# FCP1 homology domain-containing protein: notes on an antibody Fv

The target is the bacterial FCP1 homology domain-containing protein.

Target sequence: MKNREWHKEKIVSIDFDGVLSQYNGWEGEDITGKPIIGAKDFILRLIESGYKPVVFTTRNPELISSWLNEFGFPDIEVTNTKYPSLVYIDDRCVKFDGDFSKLDSDLKDYDVYWRKKDNRIFDSLKDSKK

Starting antibody, heavy chain (HC) and light chain (LC), each numbered sequentially from its first residue: VH: QVQLVQSGAEVKKPGSSVKVSCKASGYNFGYYYIHWVRQAPGQGLEWMGWILPLNDKPQYNEKFKGRVTITADKSTSTAYMELSSLRSEDTAVYYCARNRKQRFYWGQGTTVTVSS VL: DIQMTQSPSSLSASVGDRVTITCKASQNIYKYVAWYQQKPGKAPKSLISSFGTLLSGVPSRFSGSGSGTDFTLTISSLQPEDFATYFCQQRYEPPYTFGQGTKVEIK

This is the structural model for those sequences.
Amino acid sequence: MKNREWHKEKIVSIDFDGVLSQYNGWEGEDITGKPIIGAKDFILRLIESGYKPVVFTTRNPELISSWLNEFGFPDIEVTNTKYPSLVYIDDRCVKFDGDFSKLDSDLKDYDVYWRKKDNRIFDSLKDSKK
Amino acid sequence: QVQLVQSGAEVKKPGSSVKVSCKASGYNFGYYYIHWVRQAPGQGLEWMGWILPLNDKPQYNEKFKGRVTITADKSTSTAYMELSSLRSEDTAVYYCARNRKQRFYWGQGTTVTVSS
Amino acid sequence: DIQMTQSPSSLSASVGDRVTITCKASQNIYKYVAWYQQKPGKAPKSLISSFGTLLSGVPSRFSGSGSGTDFTLTISSLQPEDFATYFCQQRYEPPYTFGQGTKVEIK
């Protein structure tokens, strides 16, 4: 990896599955969804506003670059590596604001929207002594 | 270096079928959609459908539904378009094409003539 | 299916003229239109990307504009090599339909 000045690039890291592409759970490396309505326009607005969108994905970057091109997205970088970014956009995340008690609650109530039965996947974390 | 080489011209009778091949080279065949587009003499372009060879999932223009079959053979890097129940109005040049960085790369075209 | 209605079907122009070709989509396709040039006996050539930008190697006299349902290809100063047929294509969703074409002829 060459020495980049990450802080100057204004990177916004964006997950592919569930943010740009419709996602109903993992169906294999070669199965991708259709574009989510509004995703293309959002990417274009980010670029026009002076930010660098980067797709951060576990999928093959060449395949995803081809998908982006075929569905009319701007030509943007696709990576398997987590870049230093201004923000990370993912459909499966919990925002941390410095309060671990709130984080415990957020995890306990977290729903995985593509599962049909019992969308929650975390049990209560074990209590620590205060 | 990207090349799409199509099979030769064909003359067919109404009611028969035609299968046009499109052999790809110079890129990762599995990862790029192959489009099929036709153009009747003196007419415009008509999108027929596409396939992503990696997952073998075609999608068709409903105009041709039931008559068009698009397939891909990853082992030979070759895509195929078969049009059945041919009519005289199916006389056209048939193109395969792939899109990279918003630029289409086209095969040389295959002329199919349907006549009695 | 999204229909693309292209106008005019043909036009006559002189070298140096400004040429304007329009496409109207049957529904909102945002900015997702691409433009192609085709000369007789040849496959089409890409001019404008499916998000409205000029492709590399295409002369700067070509430009695409519009959003929603109304789109325009402009040739700011027509050159001898620009006499061809031009097509729009909607790239919003399959089937990726084309306009019927605009033939640009020498006056």

Every structure and every binding effect below comes from computation; none has been measured at the bench.

## Round 1: HC Y33S and HC L52M

Two heavy-chain mutations go in together. Y33, in CDR-H1, lays its ring against target E70. L52, in CDR-H2, only brushes target L63. Y33S replaces an aromatic ring with a very small polar side chain, while L52M exchanges one hydrophobic chain for a longer, more flexible one.

The pair is predicted to weaken binding by a large margin, so the starting antibody remains the reference. The model finds no dependable placement for the variant, and new contacts cannot be read for S33 or M52. A likely factor is that serine is too small to replace the tyrosine ring over E70, but M52 changes at the same time and its share is unknown.

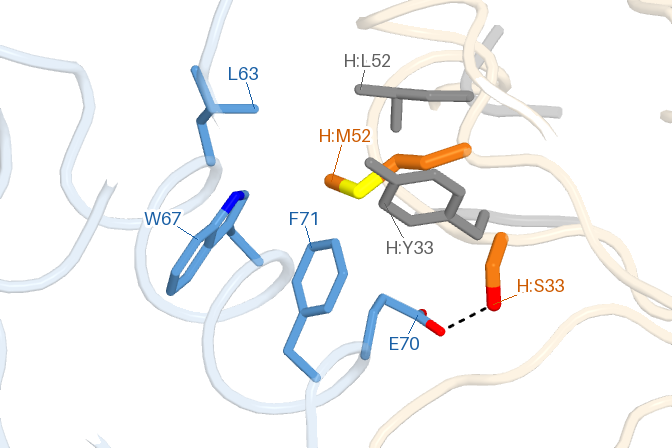
HC Y33S and L52M in close-up, with the old side chains gray, the new ones orange and target residues L63, W67, E70 and F71 blue. Throughout, dashed lines are the polar contacts of just the one model drawn; the description keeps to bonds found in a majority of the models.

## Round 2: HC Y33F and LC Y96K

Y33F keeps the ring in CDR-H1 that rests on target E70 and removes only its hydroxyl. In CDR-L3, Y96 makes slight contact with target E70 and F71; Y96K puts a flexible, positively charged chain there.

Computed binding is essentially unchanged, and the reference stays. F33 still packs on E70 and now reaches F71 too, while the K96 side chain hydrogen-bonds to the backbone of E70. Elsewhere, LC Y30 gains a hydrogen bond to D41 and packing on L44, and LC Y32 gains a hydrogen bond to the backbone of G72. Against that, the backbones of HC N99, K101 and Q102 all lose their hydrogen bonds to N69. The gains and losses may roughly cancel. The ring at HC 33, at least, seems able to do without its hydroxyl in this pairing.

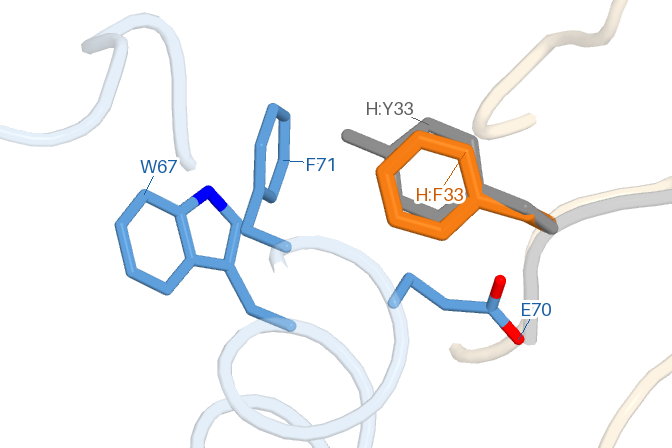
HC Y33F in close-up, with target residues W67, E70 and F71.

## Round 3: HC L54Y and LC K31V

L54, in CDR-H2, packs on target D30 and L63. L54Y makes this side chain larger and aromatic. K31, in CDR-L1, forms a salt bridge with target E48, and K31V swaps its charge for a short hydrophobic group.

Predicted binding holds level, and the reference is kept. Y54 packs on E29 and L63, so the contact with L63 survives the change of shape. V31 has no lasting contact with the target. HC N55 loses its hydrogen bond to the backbone of D30, while LC Y32 gains packing on G72. The E48 salt bridge probably contributes little, since its loss comes with no net change, although Y54 could be masking a small cost.

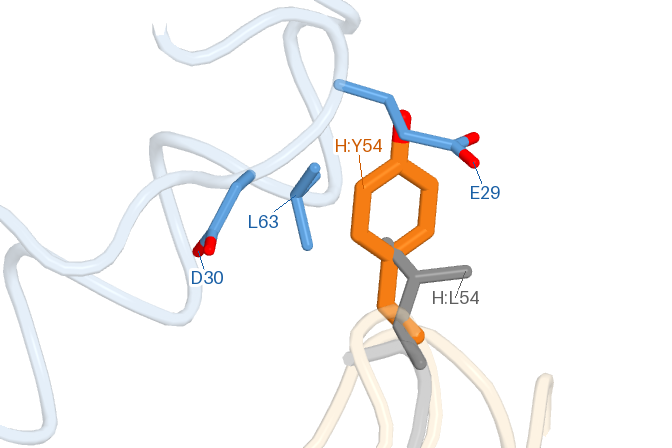
HC L54Y in close-up, with target residues E29, D30 and L63.

## Round 4: HC Y31R and HC N99D

Y31, in CDR-H1, is well connected: its side chain hydrogen-bonds to target N60 and packs on N60, E62 and L63, and its backbone hydrogen-bonds to S66. Y31R substitutes a long, positively charged chain. N99, in CDR-H3, hydrogen-bonds to target N69 through its backbone and packs on E70; N99D makes it negatively charged.

Predicted binding is much weaker, and the reference does not move. No reliable arrangement emerges for R31 or D99, so their contacts are unknown. An aspartate beside the acidic E70 could plausibly be repelled, but the two mutations cannot be separated here.

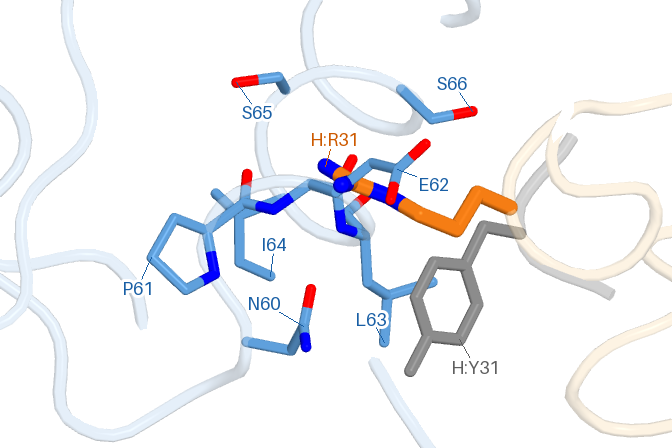
HC Y31R in close-up, the variant laid onto the earlier design's pose, with target residues N60, P61, E62, L63, I64, S65 and S66.

## Round 5: HC N99Y and LC K31L

The same CDR-H3 asparagine, with its backbone hydrogen bond to target N69 and its packing on E70, now becomes a bulky tyrosine. Alongside it, K31L removes the light-chain lysine's salt bridge to target E48 and puts a hydrophobic chain in its place.

Computed binding goes down, and the reference stands. Y99 packs on N69 and E70 but loses the backbone hydrogen bond, and nearby Q102 loses its side-chain hydrogen bond to the backbone of N69. L31 finds no stable partner. New light-chain contacts appear: Y32 on G72, F51 on L44, and a hydrogen bond from the Y96 side chain to the backbone of E70. They do not rescue the prediction. The larger side chain may disturb the polar contacts around N69, though K31L could also contribute.

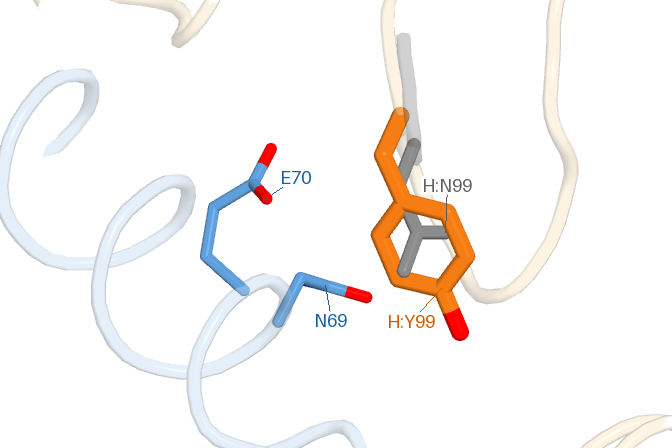
HC N99Y in close-up, with target residues N69 and E70.

## Round 6: HC L52R and HC L54N

Both mutations fall in CDR-H2. L52, which just grazes target L63, becomes a long, positively charged arginine. L54, which packs on D30 and L63, becomes a shorter, polar asparagine.

The combination is predicted to weaken binding, leaving the reference in place. This happens even though R52 forms a salt bridge with D30, hydrogen-bonds to its backbone and packs on L63. N54 still packs on D30 but no longer touches L63. HC K57 gains packing on I31, and HC N55 loses its hydrogen bond to the backbone of D30. Polar asparagine is probably a poor substitute for leucine beside L63, and the new salt bridge does not make up the difference.

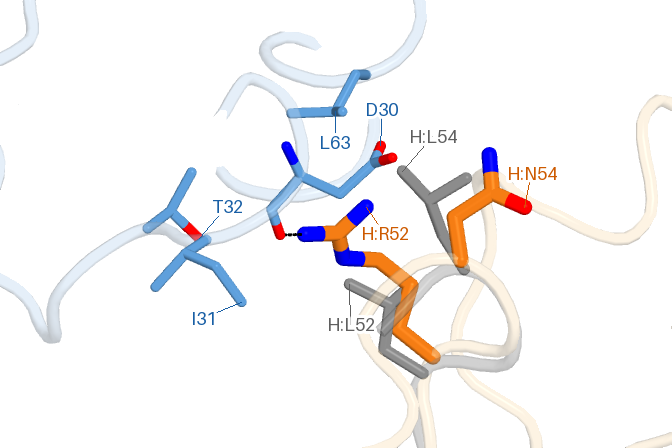
HC L52R and L54N in close-up, with target residues D30, I31, T32 and L63.

## Round 7: HC Y33R and HC Q102W

Y33 again gives up its ring over target E70, this time for an arginine. In CDR-H3, Q102 hydrogen-bonds to target N69 in three ways: through its own backbone, from its side chain to the N69 backbone, and between the two side chains. Q102W replaces it with a large aromatic group.

Computed binding drops sharply, and the reference is retained. The variant has no trustworthy pose, so nothing can be said about where R33 and W102 go. Tryptophan cannot reproduce glutamine's amide hydrogen bonding, which may be part of the problem, but Y33R is an equally open suspect.

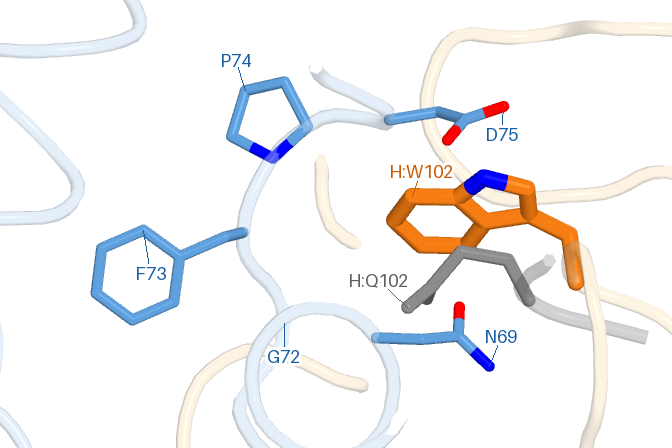
HC Q102W in close-up, with target residues N69, G72, F73, P74 and D75.

## Round 8: HC Y31N and HC Y33H

Two CDR-H1 tyrosines change at once. Y31 contacts target N60, E62 and L63 with its side chain and S66 with its backbone; Y31N shortens it to a small polar group. Y33 packs on E70, and Y33H gives it a smaller, more polar ring.

Predicted binding is weaker, so the reference carries on. N31 keeps only the backbone hydrogen bond to S66, while H33 still packs on E70. HC N99 stops packing on E70, and LC F51 picks up L44. The loss of the side-chain contacts at 31 offers a reasonable explanation, because asparagine is much smaller than tyrosine, though H33 may share the blame.

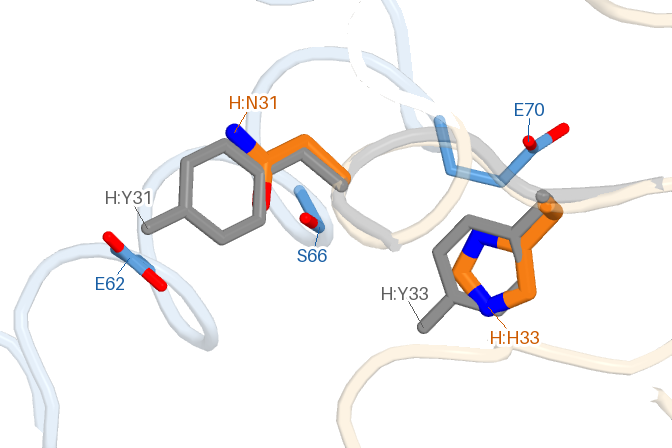
HC Y31N and Y33H in close-up, the old binder laid onto the new pose, with target residues E62, S66 and E70.

## Round 9: LC Y30D and LC Y96R

This round changes only the light chain. Y30, in CDR-L1, has no lasting target contact, and Y30D makes it small and negatively charged. Y96, in CDR-L3, barely meets target E70 and F71, and Y96R makes it long and positively charged.

The pair is predicted to strengthen binding, and this antibody becomes the reference. The binder shifts on the target. R96 forms a salt bridge with E70 and packs on F71. D30 packs on I37 and hydrogen-bonds to the backbone of G38, although it also sits near D41, which has the same charge. HC K57 gains D30, HC Q102 gains G72 and LC Y32 gains P35. In exchange, HC Y32 loses its hydrogen bond to E62, W50 its packing on F71 and L54 its packing on D30. Opposite charges at R96 and E70 are a natural reason for the gain, but how much D30 adds is not isolated.

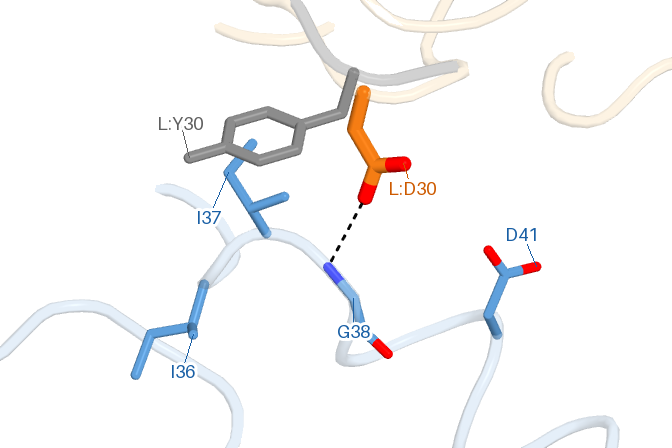
LC Y30D in close-up, the old binder laid onto the new pose, with target residues I36, I37, G38 and D41.

## Round 10: LC Y32W and LC S50G

In the new reference, Y32 of CDR-L1 packs on target P35, K40 and F71. Y32W enlarges the aromatic group. S50, in CDR-L2, lies at the edge of K40, and S50G strips away its side chain.

Computed binding falls, and the round 9 antibody stays the reference. W32 keeps all three partners and adds F73, while the backbone of G50 hydrogen-bonds to K40. The backbone of HC Q102 also gains a hydrogen bond to N69, and LC F51 loses its packing on D41. On paper the contacts look slightly richer, so they do not explain the weaker prediction.

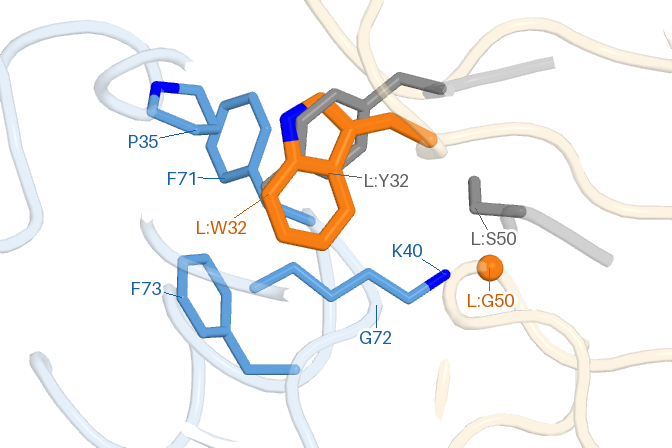
LC Y32W and S50G in close-up, with target residues P35, K40, F71, G72 and F73.

## Round 11: HC L52A and LC R96P

L52 of CDR-H2 lightly touches target L63 and S66, and L52A trims it to a single methyl group. R96P removes the arginine that holds a salt bridge with target E70 and packs on F71, leaving a compact, uncharged proline.

Predicted binding is far weaker, and the reference is unchanged. Neither A52 nor P96 keeps a lasting contact. LC R91 takes up a salt bridge with E70, but HC K57 loses D30 and LC Y92 loses its hydrogen bond to Q22. Proline cannot supply the positive charge that faced E70, which probably matters, while the smaller alanine may add to the loss.

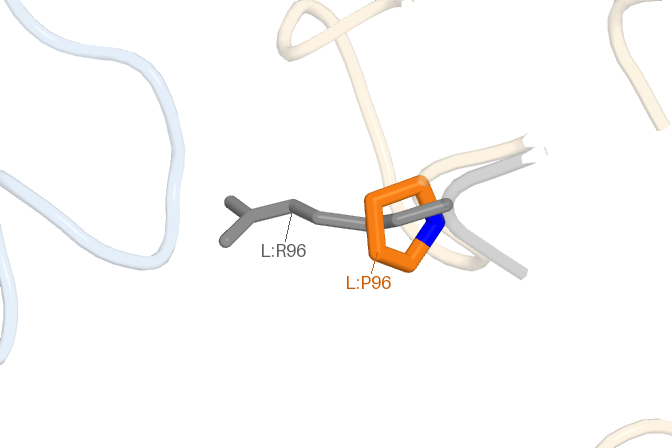
LC R96P in close-up, the old binder laid onto the new pose, with no target residue close enough to be drawn.

## Round 12: HC Y31F and LC K31L

In the current reference, HC Y31 packs on target E62 and its backbone hydrogen-bonds to S66. Y31F removes the hydroxyl. LC K31 now forms a salt bridge with target D41, and K31L replaces that charge with a hydrophobic chain.

The computation sees no real difference, and the reference stays put. F31 retains both contacts of its predecessor, and L31 packs on D41 in place of the salt bridge. LC F51 loses its packing on D41. The tyrosine hydroxyl has no listed partner in this pose, which fits its removal being harmless.

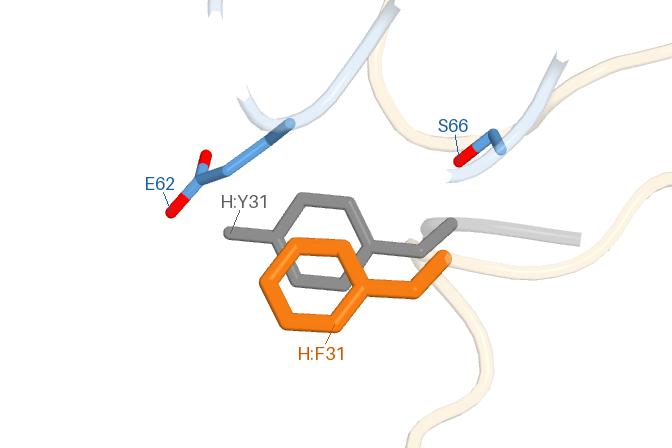
HC Y31F in close-up, with target residues E62 and S66.

## Round 13: HC L54N and LC D30Y

HC L54 packs on target E62 and L63 in the reference, and L54N makes it polar. LC D30 packs on I37, hydrogen-bonds to the backbone of G38 and lies near the like-charged D41. D30Y restores the tyrosine that the starting antibody had there.

Computed binding goes down steeply, and the reference holds. The binder adopts a different pose: N54 hydrogen-bonds to D30, and Y30 packs on I47 and E48. Both the leucine's contact with L63 and the aspartate's contacts with I37 and G38 are gone. Replacing a small acid with a large ring may favor the altered placement, but L54N could drive it as well.

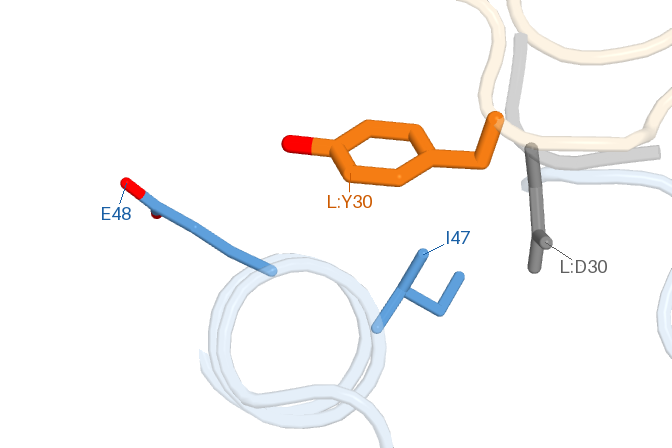
LC D30Y in close-up, the old binder laid onto the new pose, with target residues I47 and E48.

## Round 14: HC Y31K and HC Y33F

CDR-H1 changes at two places. Y31 packs on target E62 and hydrogen-bonds to S66 through its backbone; Y31K brings in a flexible positive charge. Y33 packs on E70, and Y33F drops its hydroxyl while keeping the ring.

Predicted binding is stronger, and this version becomes the reference. K31 keeps the backbone hydrogen bond to S66 but loses the listed packing on E62. F33 packs on both S66 and E70, and the side chain of HC N99 gains a hydrogen bond to the backbone of E70. The broader packing of the hydrophobic F33 may help. No new contact accounts for a benefit from K31, and the pair is not split.

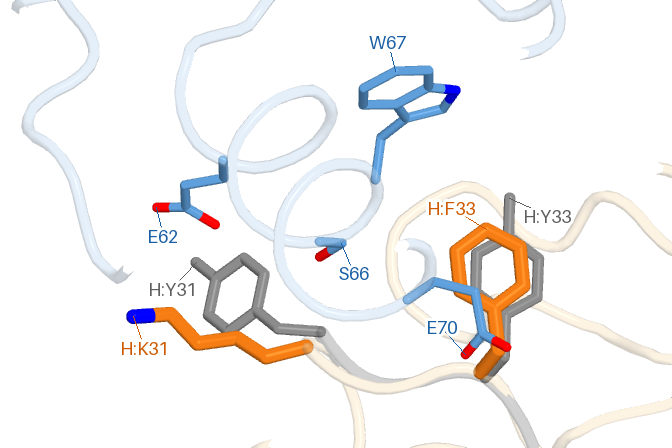
HC Y31K and Y33F in close-up, with target residues E62, S66, W67 and E70.

## Round 15: HC R100G and LC D30N

R100, in CDR-H3, hardly meets target N69, and R100G removes its side chain entirely. LC D30 has its familiar contacts with I37 and the backbone of G38, close to D41; D30N keeps a similar size but removes the negative charge.

The two together are predicted to weaken binding greatly, and the round 14 antibody remains the reference. The pose shifts. The backbone of G100 hydrogen-bonds to N69, and N30 hydrogen-bonds to D41 but gives up I37 and G38. HC K31 now packs on N60, E62 and L63, while Y32 loses N69 and both F33 and L52 lose S66. Glycine's flexibility could loosen CDR-H3, but D30N may matter just as much.

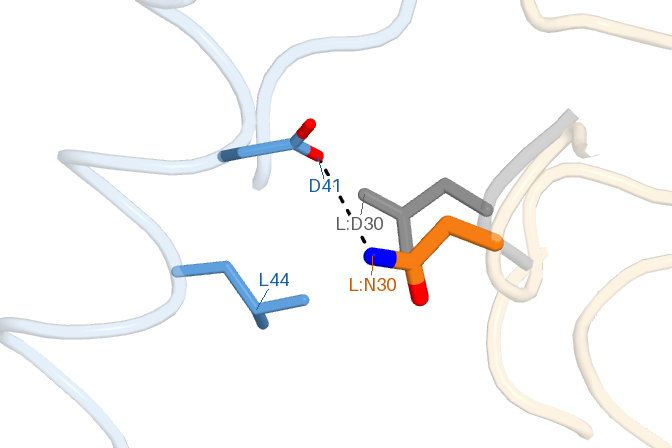
LC D30N in close-up, the old binder laid onto the new pose, with target residues D41 and L44.

## The best antibody

The strongest computed binder is the round 14 antibody, with HC Y31K and Y33F and LC Y30D and Y96R. Its predicted binding is far stronger than that of the starting antibody.

Best antibody, heavy chain and light chain: VH: QVQLVQSGAEVKKPGSSVKVSCKASGYNFGKYFIHWVRQAPGQGLEWMGWILPLNDKPQYNEKFKGRVTITADKSTSTAYMELSSLRSEDTAVYYCARNRKQRFYWGQGTTVTVSS VL: DIQMTQSPSSLSASVGDRVTITCKASQNIDKYVAWYQQKPGKAPKSLISSFGTLLSGVPSRFSGSGSGTDFTLTISSLQPEDFATYFCQQRYEPPRTFGQGTKVEIK

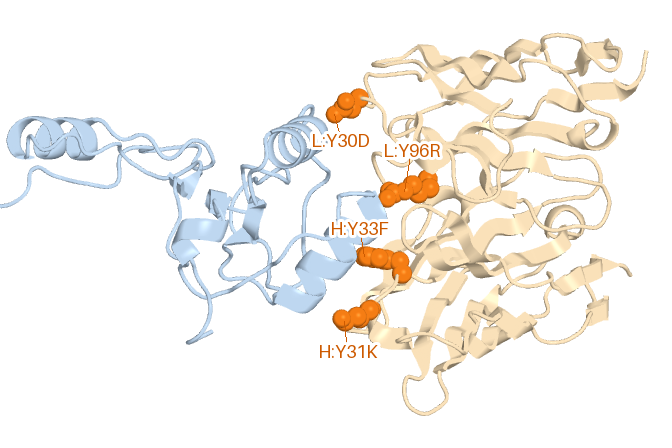
The whole complex, with the target pale blue, the binder pale orange and the side chains that differ from the start shown as orange spheres.

## What this target wants from a binder

The predictions favor a binder that meets the target's acidic residues with polar or positive groups and its hydrophobic patches with rings and leucine. Target E70 is central. LC 96 appears to suit arginine, which pairs with E70 and packs on F71; lysine is neutral in its one trial, and proline belongs to a much weaker pair. HC 33 favors a tyrosine or phenylalanine ring over E70. Serine, arginine and histidine there all appear in weaker variants, each with a second mutation.

At HC 54, leucine suits target L63. Tyrosine is tolerated, while asparagine accompanies a loss both times. HC 52 is best left as leucine, since methionine, arginine and alanine all appear in weaker pairs. Near N69, the predictions favor keeping HC N99 and Q102: tyrosine or aspartate at 99 and tryptophan at 102 all come with losses. HC R100 also deserves caution, although its replacement was tested only alongside LC D30N.

HC 31 is more permissive. Phenylalanine is neutral and lysine is part of the best pair, but arginine and asparagine sit in weaker ones, so positive charge alone is no guide. LC 31 tolerates hydrophobic replacements in two of three pairings, which suggests its salt bridge is not essential. LC 30 favors aspartate beside I37 and G38 despite the nearby D41, as tyrosine and asparagine both accompany large losses. At LC 32, tyrosine is the safer choice, since the larger tryptophan, paired with S50G, brings no predicted benefit.

Several contacts in the best antibody were never varied: HC H35 and W50 at E70, HC N55 at D30, and LC Y92 and E93 around K34. Keeping them is sensible, but their importance remains untested even in computation.